Researcher: The target is lactoylglutathione lyase from Chloroflexota, with this sequence: MLKSLIATNIYVKDQNEALRFFTETLGFEIRADVTNGDFRWLSVGLKDQPDLQFGLLALKPGGPLTEEDVTALTKLVEGGKLGAGVWKTDDCRATYEHLKAKGVEFIIPPTDRPYGVTEAVFKDNSGNTFVLQSDK

The starting minibinder is: GPPIIRFEDLESDSDGDVDDANDTPAQARLRAILRRFFGDRDTINGMAALAVVFDYVDMSRQDRAGVKMFLRFEGDNVTINDVINFLAKLARQ

Predicted starting complex, target first:
Amino acid sequence: MLKSLIATNIYVKDQNEALRFFTETLGFEIRADVTNGDFRWLSVGLKDQPDLQFGLLALKPGGPLTEEDVTALTKLVEGGKLGAGVWKTDDCRATYEHLKAKGVEFIIPPTDRPYGVTEAVFKDNSGNTFVLQSDK
Amino acid sequence: GPPIIRFEDLESDSDGDVDDANDTPAQARLRAILRRFFGDRDTINGMAALAVVFDYVDMSRQDRAGVKMFLRFEGDNVTINDVINFLAKLARQ
């Protein structure tokens, strides 16, 4: 049976801008940053989840991705259609104010939900959407 | 059988790209293994290279994810030197 997620990927438009956003704005740490030819393996993770990494994959042709695939994926990412997960925080309103002060674009401000959480939605530099949640 | 090359031993002595003139002993051993399977071909199949790397190099799940991503995005057009360079750089992390 499956045990846990250990690695997953987020498509980004610019790996340098994404690295700064994840590390400087969201507080992630770098797990790997290795370039060989035109390929850059860039991954980040949260300090308290050492067994889970997030690959920040460039939206450009290569490997399984054709130019047509990249065009379609870029459109979906820019439209927020793929999503980048639901993320827990201790205080959604406090995190909102902190990230907003750093210039993060919020689509949905902190809202109390009938299912017992406060949640907000923000975007990264590429258009990926992040759901931010805390307990009410 | 167990892998014969420790991943950490693939780390380069320098920041530059490796080639057969600059191999560490572990890099030279892996290069010889890859040449045994692929000969003097200019390029090799990435999935076949993956199978060889995982059979002969002892590496963590996280490092295996890096190798899979490299071979996936470099596709069917990698060289033996590309494989060794990527592993050497990944081992430095």
């Amino acid at each position: 049976m499956l045990k846990s997620l250990i690695a997953t990927n987020i498509y980004v438009k610019d790996q340098n801008e994404a690295l700064r956003f994840f590390t400087e704005t969201l507080g992630f740490e770098i797990r790997a940053d290795v370039t060989n030819g035109d390929f850059r393996w860039l991954s980040v993770g949260l300090k308290d989840q050492p067994d889970l990494q997030f690959g920040l994959l460039a939206l450009k042709p290569g490997g399984p991705l054709t130019e047509e695939d990249v065009t379609a994926l870029t459109k979906l990412v820019e439209g927020g259609k793929l999503g980048a997960g639901v993320w827990k925080t201790d205080d959604c309103r406090a995190t909102y104010e902190h990230l907003k002060a750093k210039g993060v674009e919020f689509i949905i401000p902190p809202t109390d939900r009938p299912y017992g959480v406060t949640e907000a939605v923000f975007k990264d530099n590429s258009g990926n959407t992040f759901v931010l949640q805390s307990d009410k | 059988g167990p892998p014969i090359i420790r991943f950490e031993d693939l780390e380069s002595d320098s920041d530059g790209d490796v080639d057969d003139a600059n191999d560490t002993p572990a890099q030279a051993r892996l290069r010889a293994i890859l040449r045994r399977f692929f000969g003097d071909r200019d390029t090799i199949n990435g999935m076949a290279a993956l199978a060889v790397v995982f059979d002969y190099v002892d590496m963590s799940r996280q490092d295996r994810a890096g190798v899979k991503m490299f071979l996936r995005f470099e596709g069917d057009n990698v060289t033996i030197n590309d494989v060794i360079n990527f592993l050497a750089k990944l081992a430095r992390q």

Modeller: Every structure and binding effect discussed here is a computer prediction, not a measurement.

Researcher: What happens when the binder takes Glu74Tyr in helix 3 and Phe86Asn in helix 4?

Modeller: Predicted binding is weaker than for the starting design. Glu74 only grazes the target's Gly63, whereas Phe86 rests against its Val34, Asn36, Phe39 and Trp41. A small amide probably covers that largely nonpolar patch poorly, but the variant has no reliable bound structure, and the two mutations cannot be judged separately.

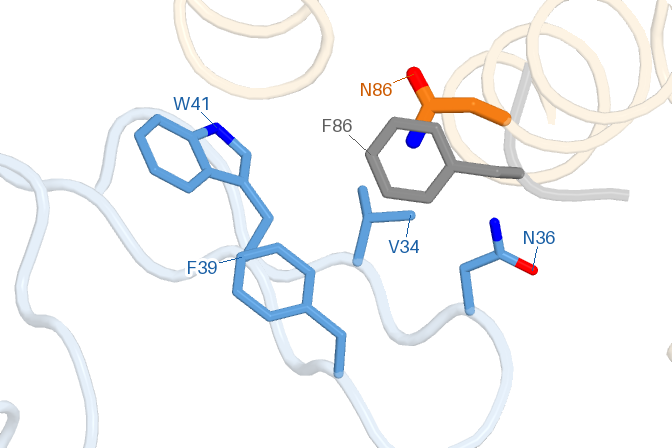
Phe86Asn is shown with the old side chain gray, the new one orange, and target residues Val34, Asn36, Phe39 and Trp41 blue. Dashes in these pictures mark polar contacts in a single prediction; a bond that most other predictions lack is treated as absent in the text.

Researcher: How about Gln62His with Gly66Met, both in helix 3?

Modeller: The modelled interface deteriorates. Gln62 hydrogen-bonds to the backbone of target Pro50 and lies against target Gln53, while Gly66 just brushes target Trp41. The variant's placement is uncertain. Histidine may miss the hydrogen bond, methionine may crowd the site, or both.

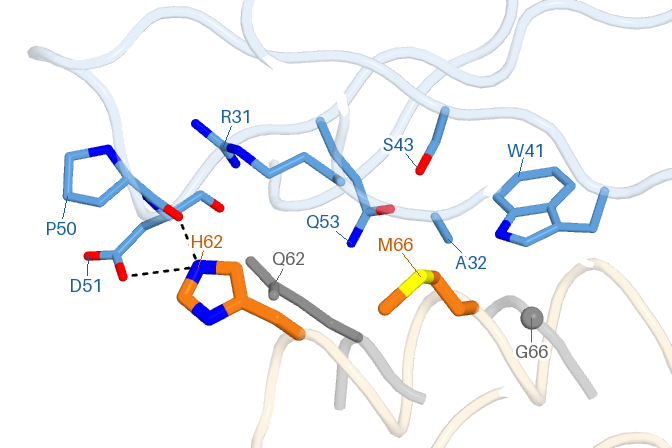
Gln62His and Gly66Met appear with target residues including Trp41, Pro50 and Gln53.

Researcher: And Gly66Lys alone?

Modeller: Predicted affinity is lower. Glycine's light touch on target Trp41 gives way to a complex that cannot be modelled confidently. As with methionine, there may be too little room for a long side chain, and burying a charge would add to the cost.

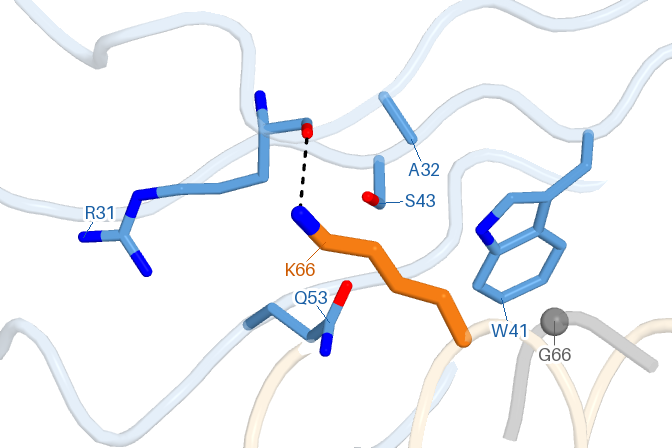
Gly66Lys is drawn with target residues including Arg31, Trp41 and Gln53.

Researcher: What does Leu90Asp do in helix 4?

Modeller: It brings a predicted loss. Leu90 makes a hydrophobic contact with target Val34. Where the aspartate would sit is unclear, but a short, charged side chain that prefers water is probably a poor partner for valine.

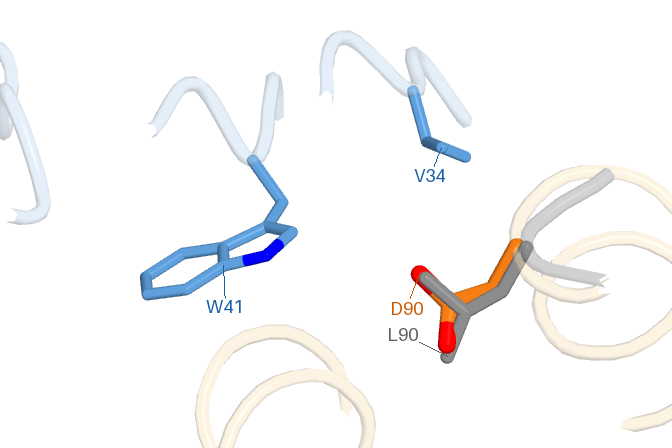
Leu90Asp is overlaid on the earlier design's pose beside target Val34 and Trp41.

Researcher: Back in helix 3, how does Phe73Ile fare?

Modeller: Binding is predicted to be weaker. The ring of Phe73 leans on target Phe39, and the isoleucine variant finds no dependable binding position. Isoleucine is still hydrophobic, which suggests that the ring's flat shape or reach matters.

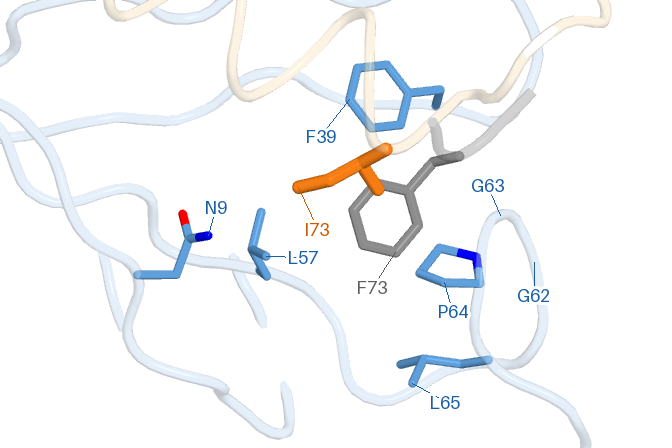
Phe73Ile is shown among target residues including Phe39, Leu57, Gly62 and Gly63.

Researcher: What about Phe86Asp?

Modeller: The modelled interface deteriorates, and the new contacts cannot be trusted. This time the change at 86 stands alone, so it supports the idea that the target's Val34, Asn36, Phe39 and Trp41 are better covered by a broad nonpolar ring than by a small polar group.

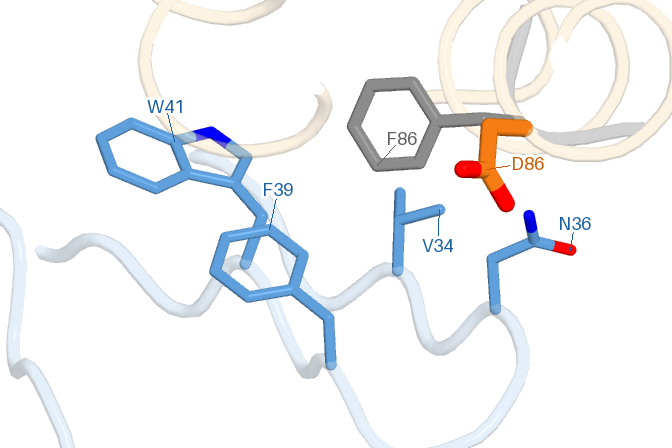
Phe86Asp is overlaid on the earlier design's pose with target Val34, Asn36, Phe39 and Trp41.

Researcher: What is the result for Phe73Leu?

Modeller: Predicted affinity is lower than with phenylalanine. No convincing arrangement replaces the ring's contact with target Phe39. Leucine and isoleucine branch at different points yet both fall short, so the missing ring seems the likelier cause.

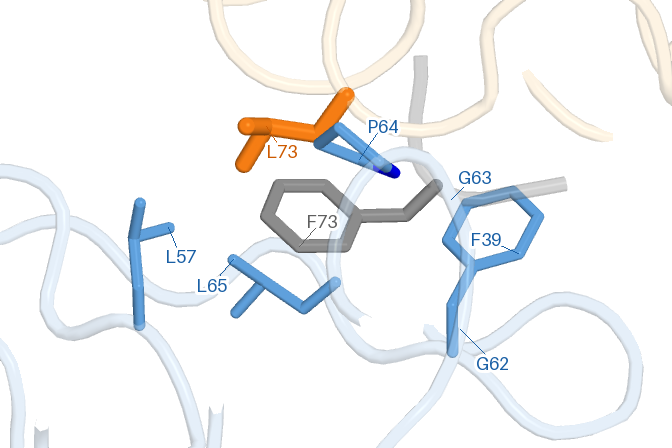
Phe73Leu appears with target residues including Phe39, Leu57 and Gly63.

Researcher: How does the design respond to Lys89Ser in helix 4?

Modeller: With a predicted loss. Lys89 lies along target Val34 and hydrogen-bonds to the backbone of target Thr35. Serine is probably too short to do both, although the variant's bound geometry is unresolved.

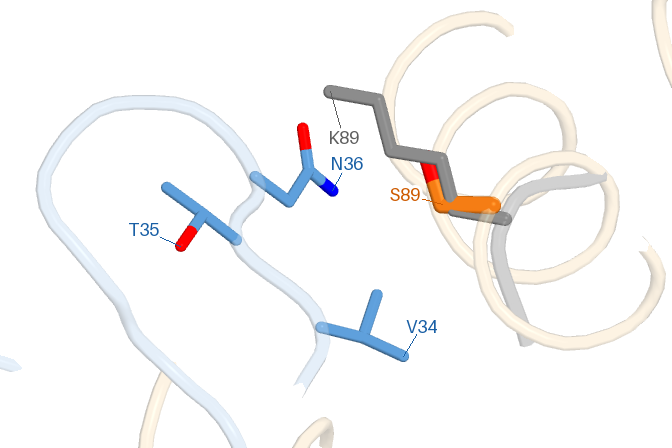
Lys89Ser is drawn beside target Val34, Thr35 and Asn36.

Researcher: And Lys89Gln?

Modeller: Predicted binding is again weaker, so the starting design remains the running best. Glutamine is longer than serine and can donate hydrogen bonds, but no reliable model shows it reaching target Val34 or Thr35. Lysine's extra length or its charged tip may matter.

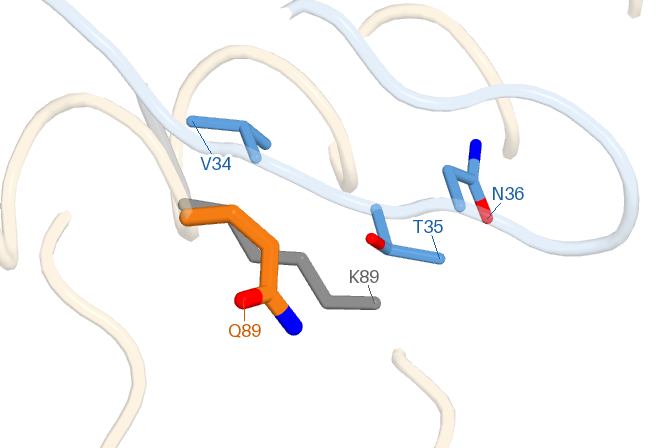
Lys89Gln is shown with target Val34, Thr35 and Asn36.

Researcher: What does Phe73Tyr give?

Modeller: A large predicted gain, and this variant becomes the running best. Tyrosine keeps the contact with target Phe39, hydrogen-bonds to target Asp38, and also presses against the target's Asp38, Gly62 and Gly63. The only addition is a hydroxyl, which seems to suit a site where an aromatic neighbour lies beside a carboxylate.

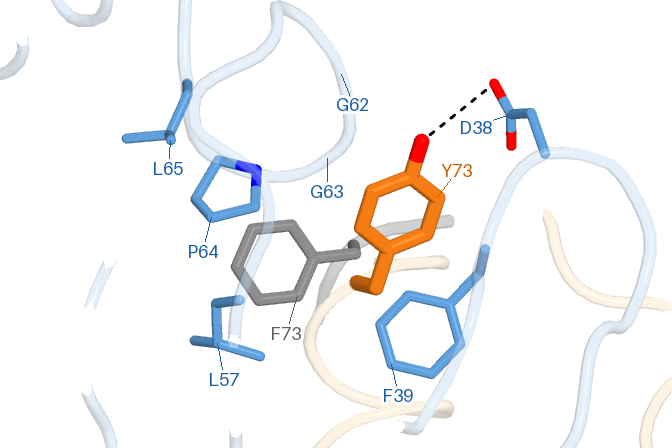
Phe73Tyr appears with target residues including Asp38, Phe39, Gly62 and Gly63.

Researcher: With Tyr73 carried forward, what follows from Phe86Ile and Leu90Phe in helix 4?

Modeller: Predicted affinity is much lower. Ile86 retains target Asn36 but gives up the target's Val34, Phe39 and Trp41. Phe90 keeps leucine's contact with Val34 and adds Trp41. Elsewhere, binder Gln62 gains a hydrogen bond to the backbone of target Gln53, and binder Phe70 reaches target Val34 and Thr35, while binder Met69 and Tyr73 lose their packing against target Leu57 and Asp38, respectively. Moving the ring a turn along the helix seems to shift the whole fit, though neither mutation is isolated.

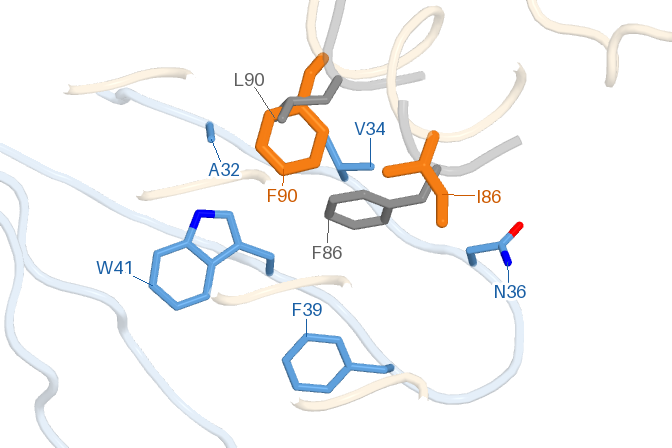
Phe86Ile and Leu90Phe are drawn with target Ala32, Val34, Asn36, Phe39 and Trp41.

Researcher: What about Phe70Leu in helix 3 together with Phe86Tyr?

Modeller: The modelled interface deteriorates sharply. In the running best, both phenylalanines meet target Asn36 and Phe39, with Phe86 also covering target Val34 and Trp41. The variant cannot be placed with confidence. Losing the ring at 70 or pushing a hydroxyl into the nonpolar patch at 86 could each be responsible.

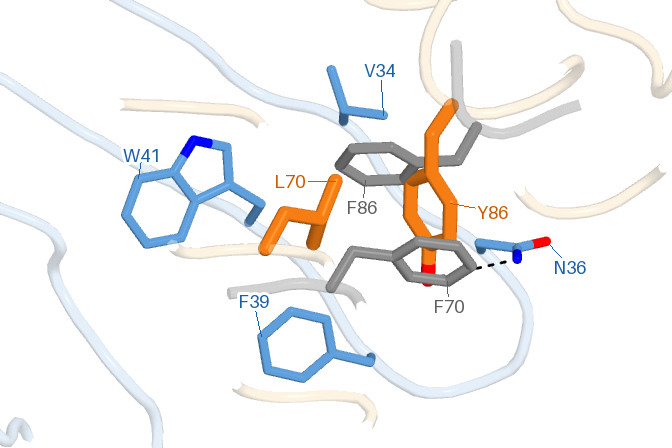
Phe70Leu and Phe86Tyr are shown with target Val34, Asn36, Phe39 and Trp41.

Researcher: How does Tyr73Gln compare?

Modeller: It is a large predicted loss. Glutamine still touches target Phe39 and hydrogen-bonds to the backbone of target Gly63, but tyrosine's bond to target Asp38 disappears, along with its packing on Asp38, Gly62 and Gly63. The variants at 73 together suggest that the site favors a ring and a polar tip in the same side chain.

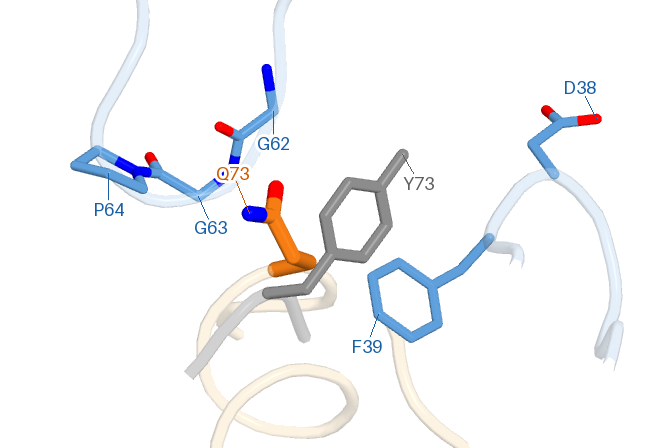
Tyr73Gln appears with target residues including Asp38, Phe39 and Gly63.

Researcher: What comes of Asp20Glu and Asp42Pro, both at loop positions in the binder?

Modeller: Predicted binding is stronger, and both mutations join the running best. Neither position has a persistent contact with the target before or after, and binder Phe86 loses its contact with target Asn36, so the contacts do not explain the gain. Proline can stiffen a loop, but that is conjecture, and either mutation could be contributing.

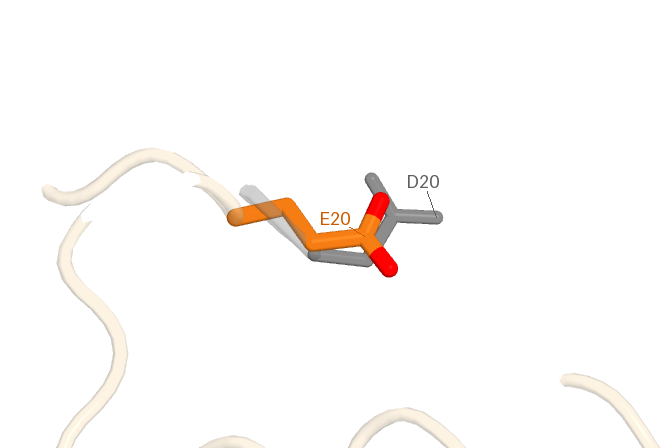
Asp20Glu is shown with no target residue near enough to draw.

Researcher: On that background, what does Ala65Val do in helix 3?

Modeller: The modelled interface improves, making this the running best. Alanine scarcely reaches the target's Ala7, Trp41 and Gln53, whereas valine sits against them all. Binder Gln62 also gains packing against target Asp51. Valine's extra methyl groups plausibly fill a small gap over the target's strands.

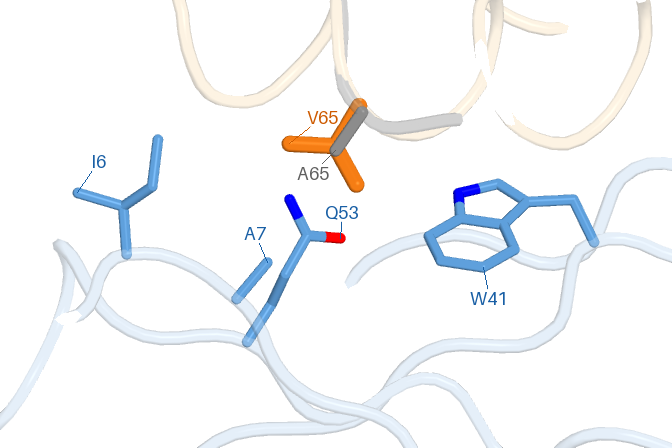
Ala65Val is drawn with target Ile6, Ala7, Trp41 and Gln53.

Researcher: And Gln62Met combined with Ala91Arg in helix 4?

Modeller: Predicted affinity is lower. In the running best, Gln62 hydrogen-bonds to target Gln53 and to the backbones of target Ile6 and Asp51. Methionine lies against the target's Asp51, Leu52 and Gln53, but only the bond from its own backbone to Gln53 survives. Binder Val65 also loses target Gln53, while binder Gln93 gains packing on target Asp33. The missing hydrogen bonds are a plausible cause. Position 91 has no lasting target contact either way, although an indirect cost from arginine is possible.

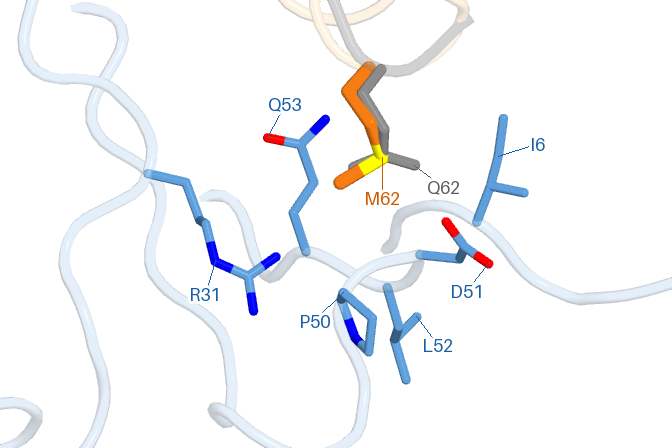
Gln62Met appears with target residues including Ile6, Asp51, Leu52 and Gln53.

Researcher: What happens with Lys89Tyr?

Modeller: Binding is predicted to be weaker. Tyrosine only skims target Val34 and Thr35, losing lysine's packing and its hydrogen bond to the backbone. Alongside serine and glutamine, this suggests that the position needs lysine's combination of reach, flexibility and a terminal amine.

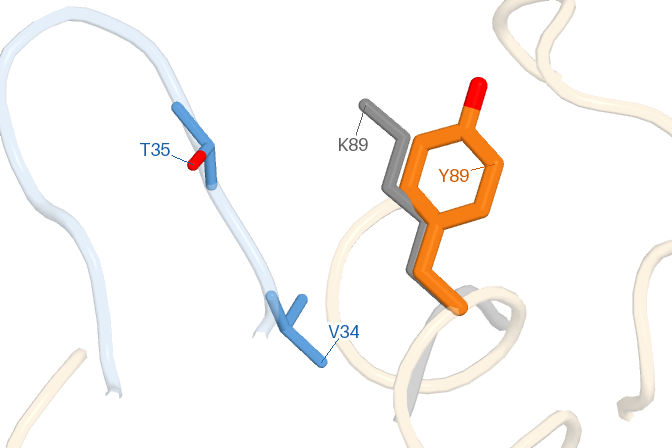
Lys89Tyr is shown beside target Val34 and Thr35.

Researcher: How does Phe70Gln fare?

Modeller: The result is a predicted loss. Glutamine meets target Asn36 and Phe39, as phenylalanine does, but its neighbours rearrange. Binder Phe86 trades target Phe39 for Asn36, binder Met69 picks up Phe39, and binder Gln93 loses target Ala32. A ring at 70 may help hold the aromatic cluster together in a way a flexible amide cannot.

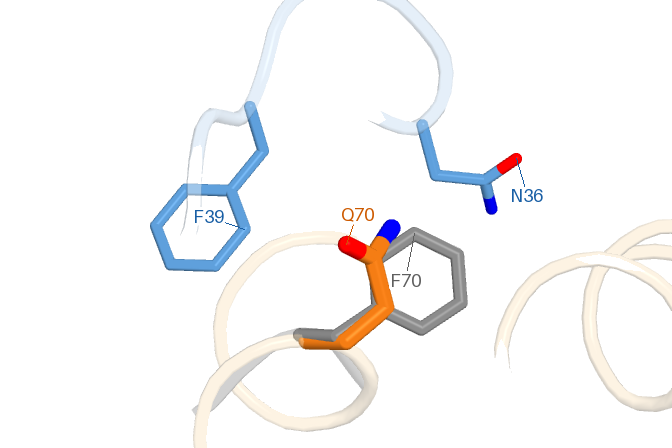
Phe70Gln is drawn with target Asn36 and Phe39.

Researcher: What about Gln62Met with Phe70Tyr?

Modeller: Predicted affinity is essentially unchanged, and the running best stays as it is. Met62 again exchanges glutamine's side-chain hydrogen bonds for added contact with target Leu52. Tyr70 stays against target Asn36 and Phe39 and adds a hydrogen bond to Asn36. Binder Phe86 and Gln93 gain packing on target Asn36 and Asp33, respectively, binder Val65 loses target Gln53, and binder Glu74 no longer sits near the like charge of target Asp38. Tyr70 may offset a cost from Met62, but neither appears alone.

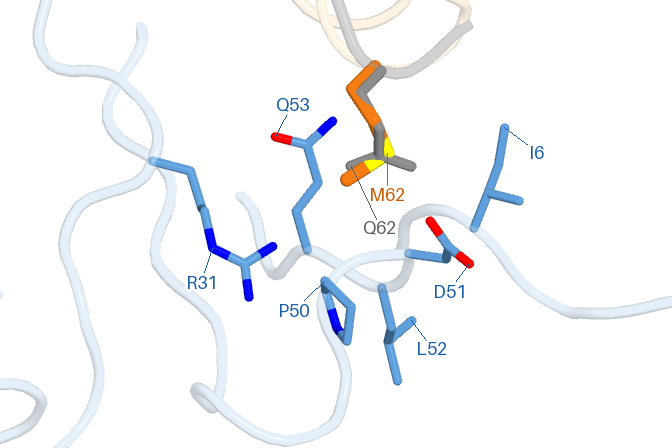
Gln62Met is shown among target residues including Pro50, Asp51, Leu52 and Gln53.

Researcher: Which design is best overall?

Modeller: The one carrying Asp20Glu, Asp42Pro, Ala65Val and Phe73Tyr. Its predicted binding is much stronger than the starting design's, and its interface is modelled with confidence. Its sequence is: GPPIIRFEDLESDSDGDVDEANDTPAQARLRAILRRFFGDRPTINGMAALAVVFDYVDMSRQDRVGVKMFLRYEGDNVTINDVINFLAKLARQ

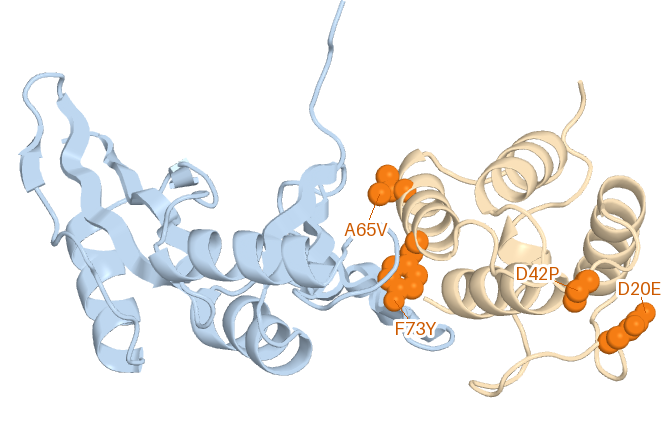
The whole final complex is shown with the target pale blue, the binder pale orange, and side chains that differ from the start as orange spheres.

Researcher: What does this target want from a binder?

Modeller: The predictions favor a nonpolar core over the target's Val34, Phe39 and Trp41, edged with hydrogen bonds. On binder helix 3, that means tyrosine at 73 to meet both target Phe39 and Asp38, an aromatic ring at 70, and a compact hydrophobic valine at 65. Binder Met69 covers target Trp41 and Leu57, though no variant tests it. Glutamine at 62 supplies hydrogen bonds to target Ile6, Asp51 and Gln53, but its own contribution is never isolated.

On binder helix 4, they favor phenylalanine at 86, a nonpolar leucine at 90, and lysine at 89 to reach the backbone of target Thr35. Just beyond, binder Gln93 bonds to the backbone of target Asp33. The binder's Glu20 and Pro42 are favored as a pair, for reasons the contacts leave open.

The predictions argue against aspartate at 86 or 90, a long side chain such as lysine at 66, removing the ring at 70 or 73, and replacing Lys89 with something shorter or aromatic.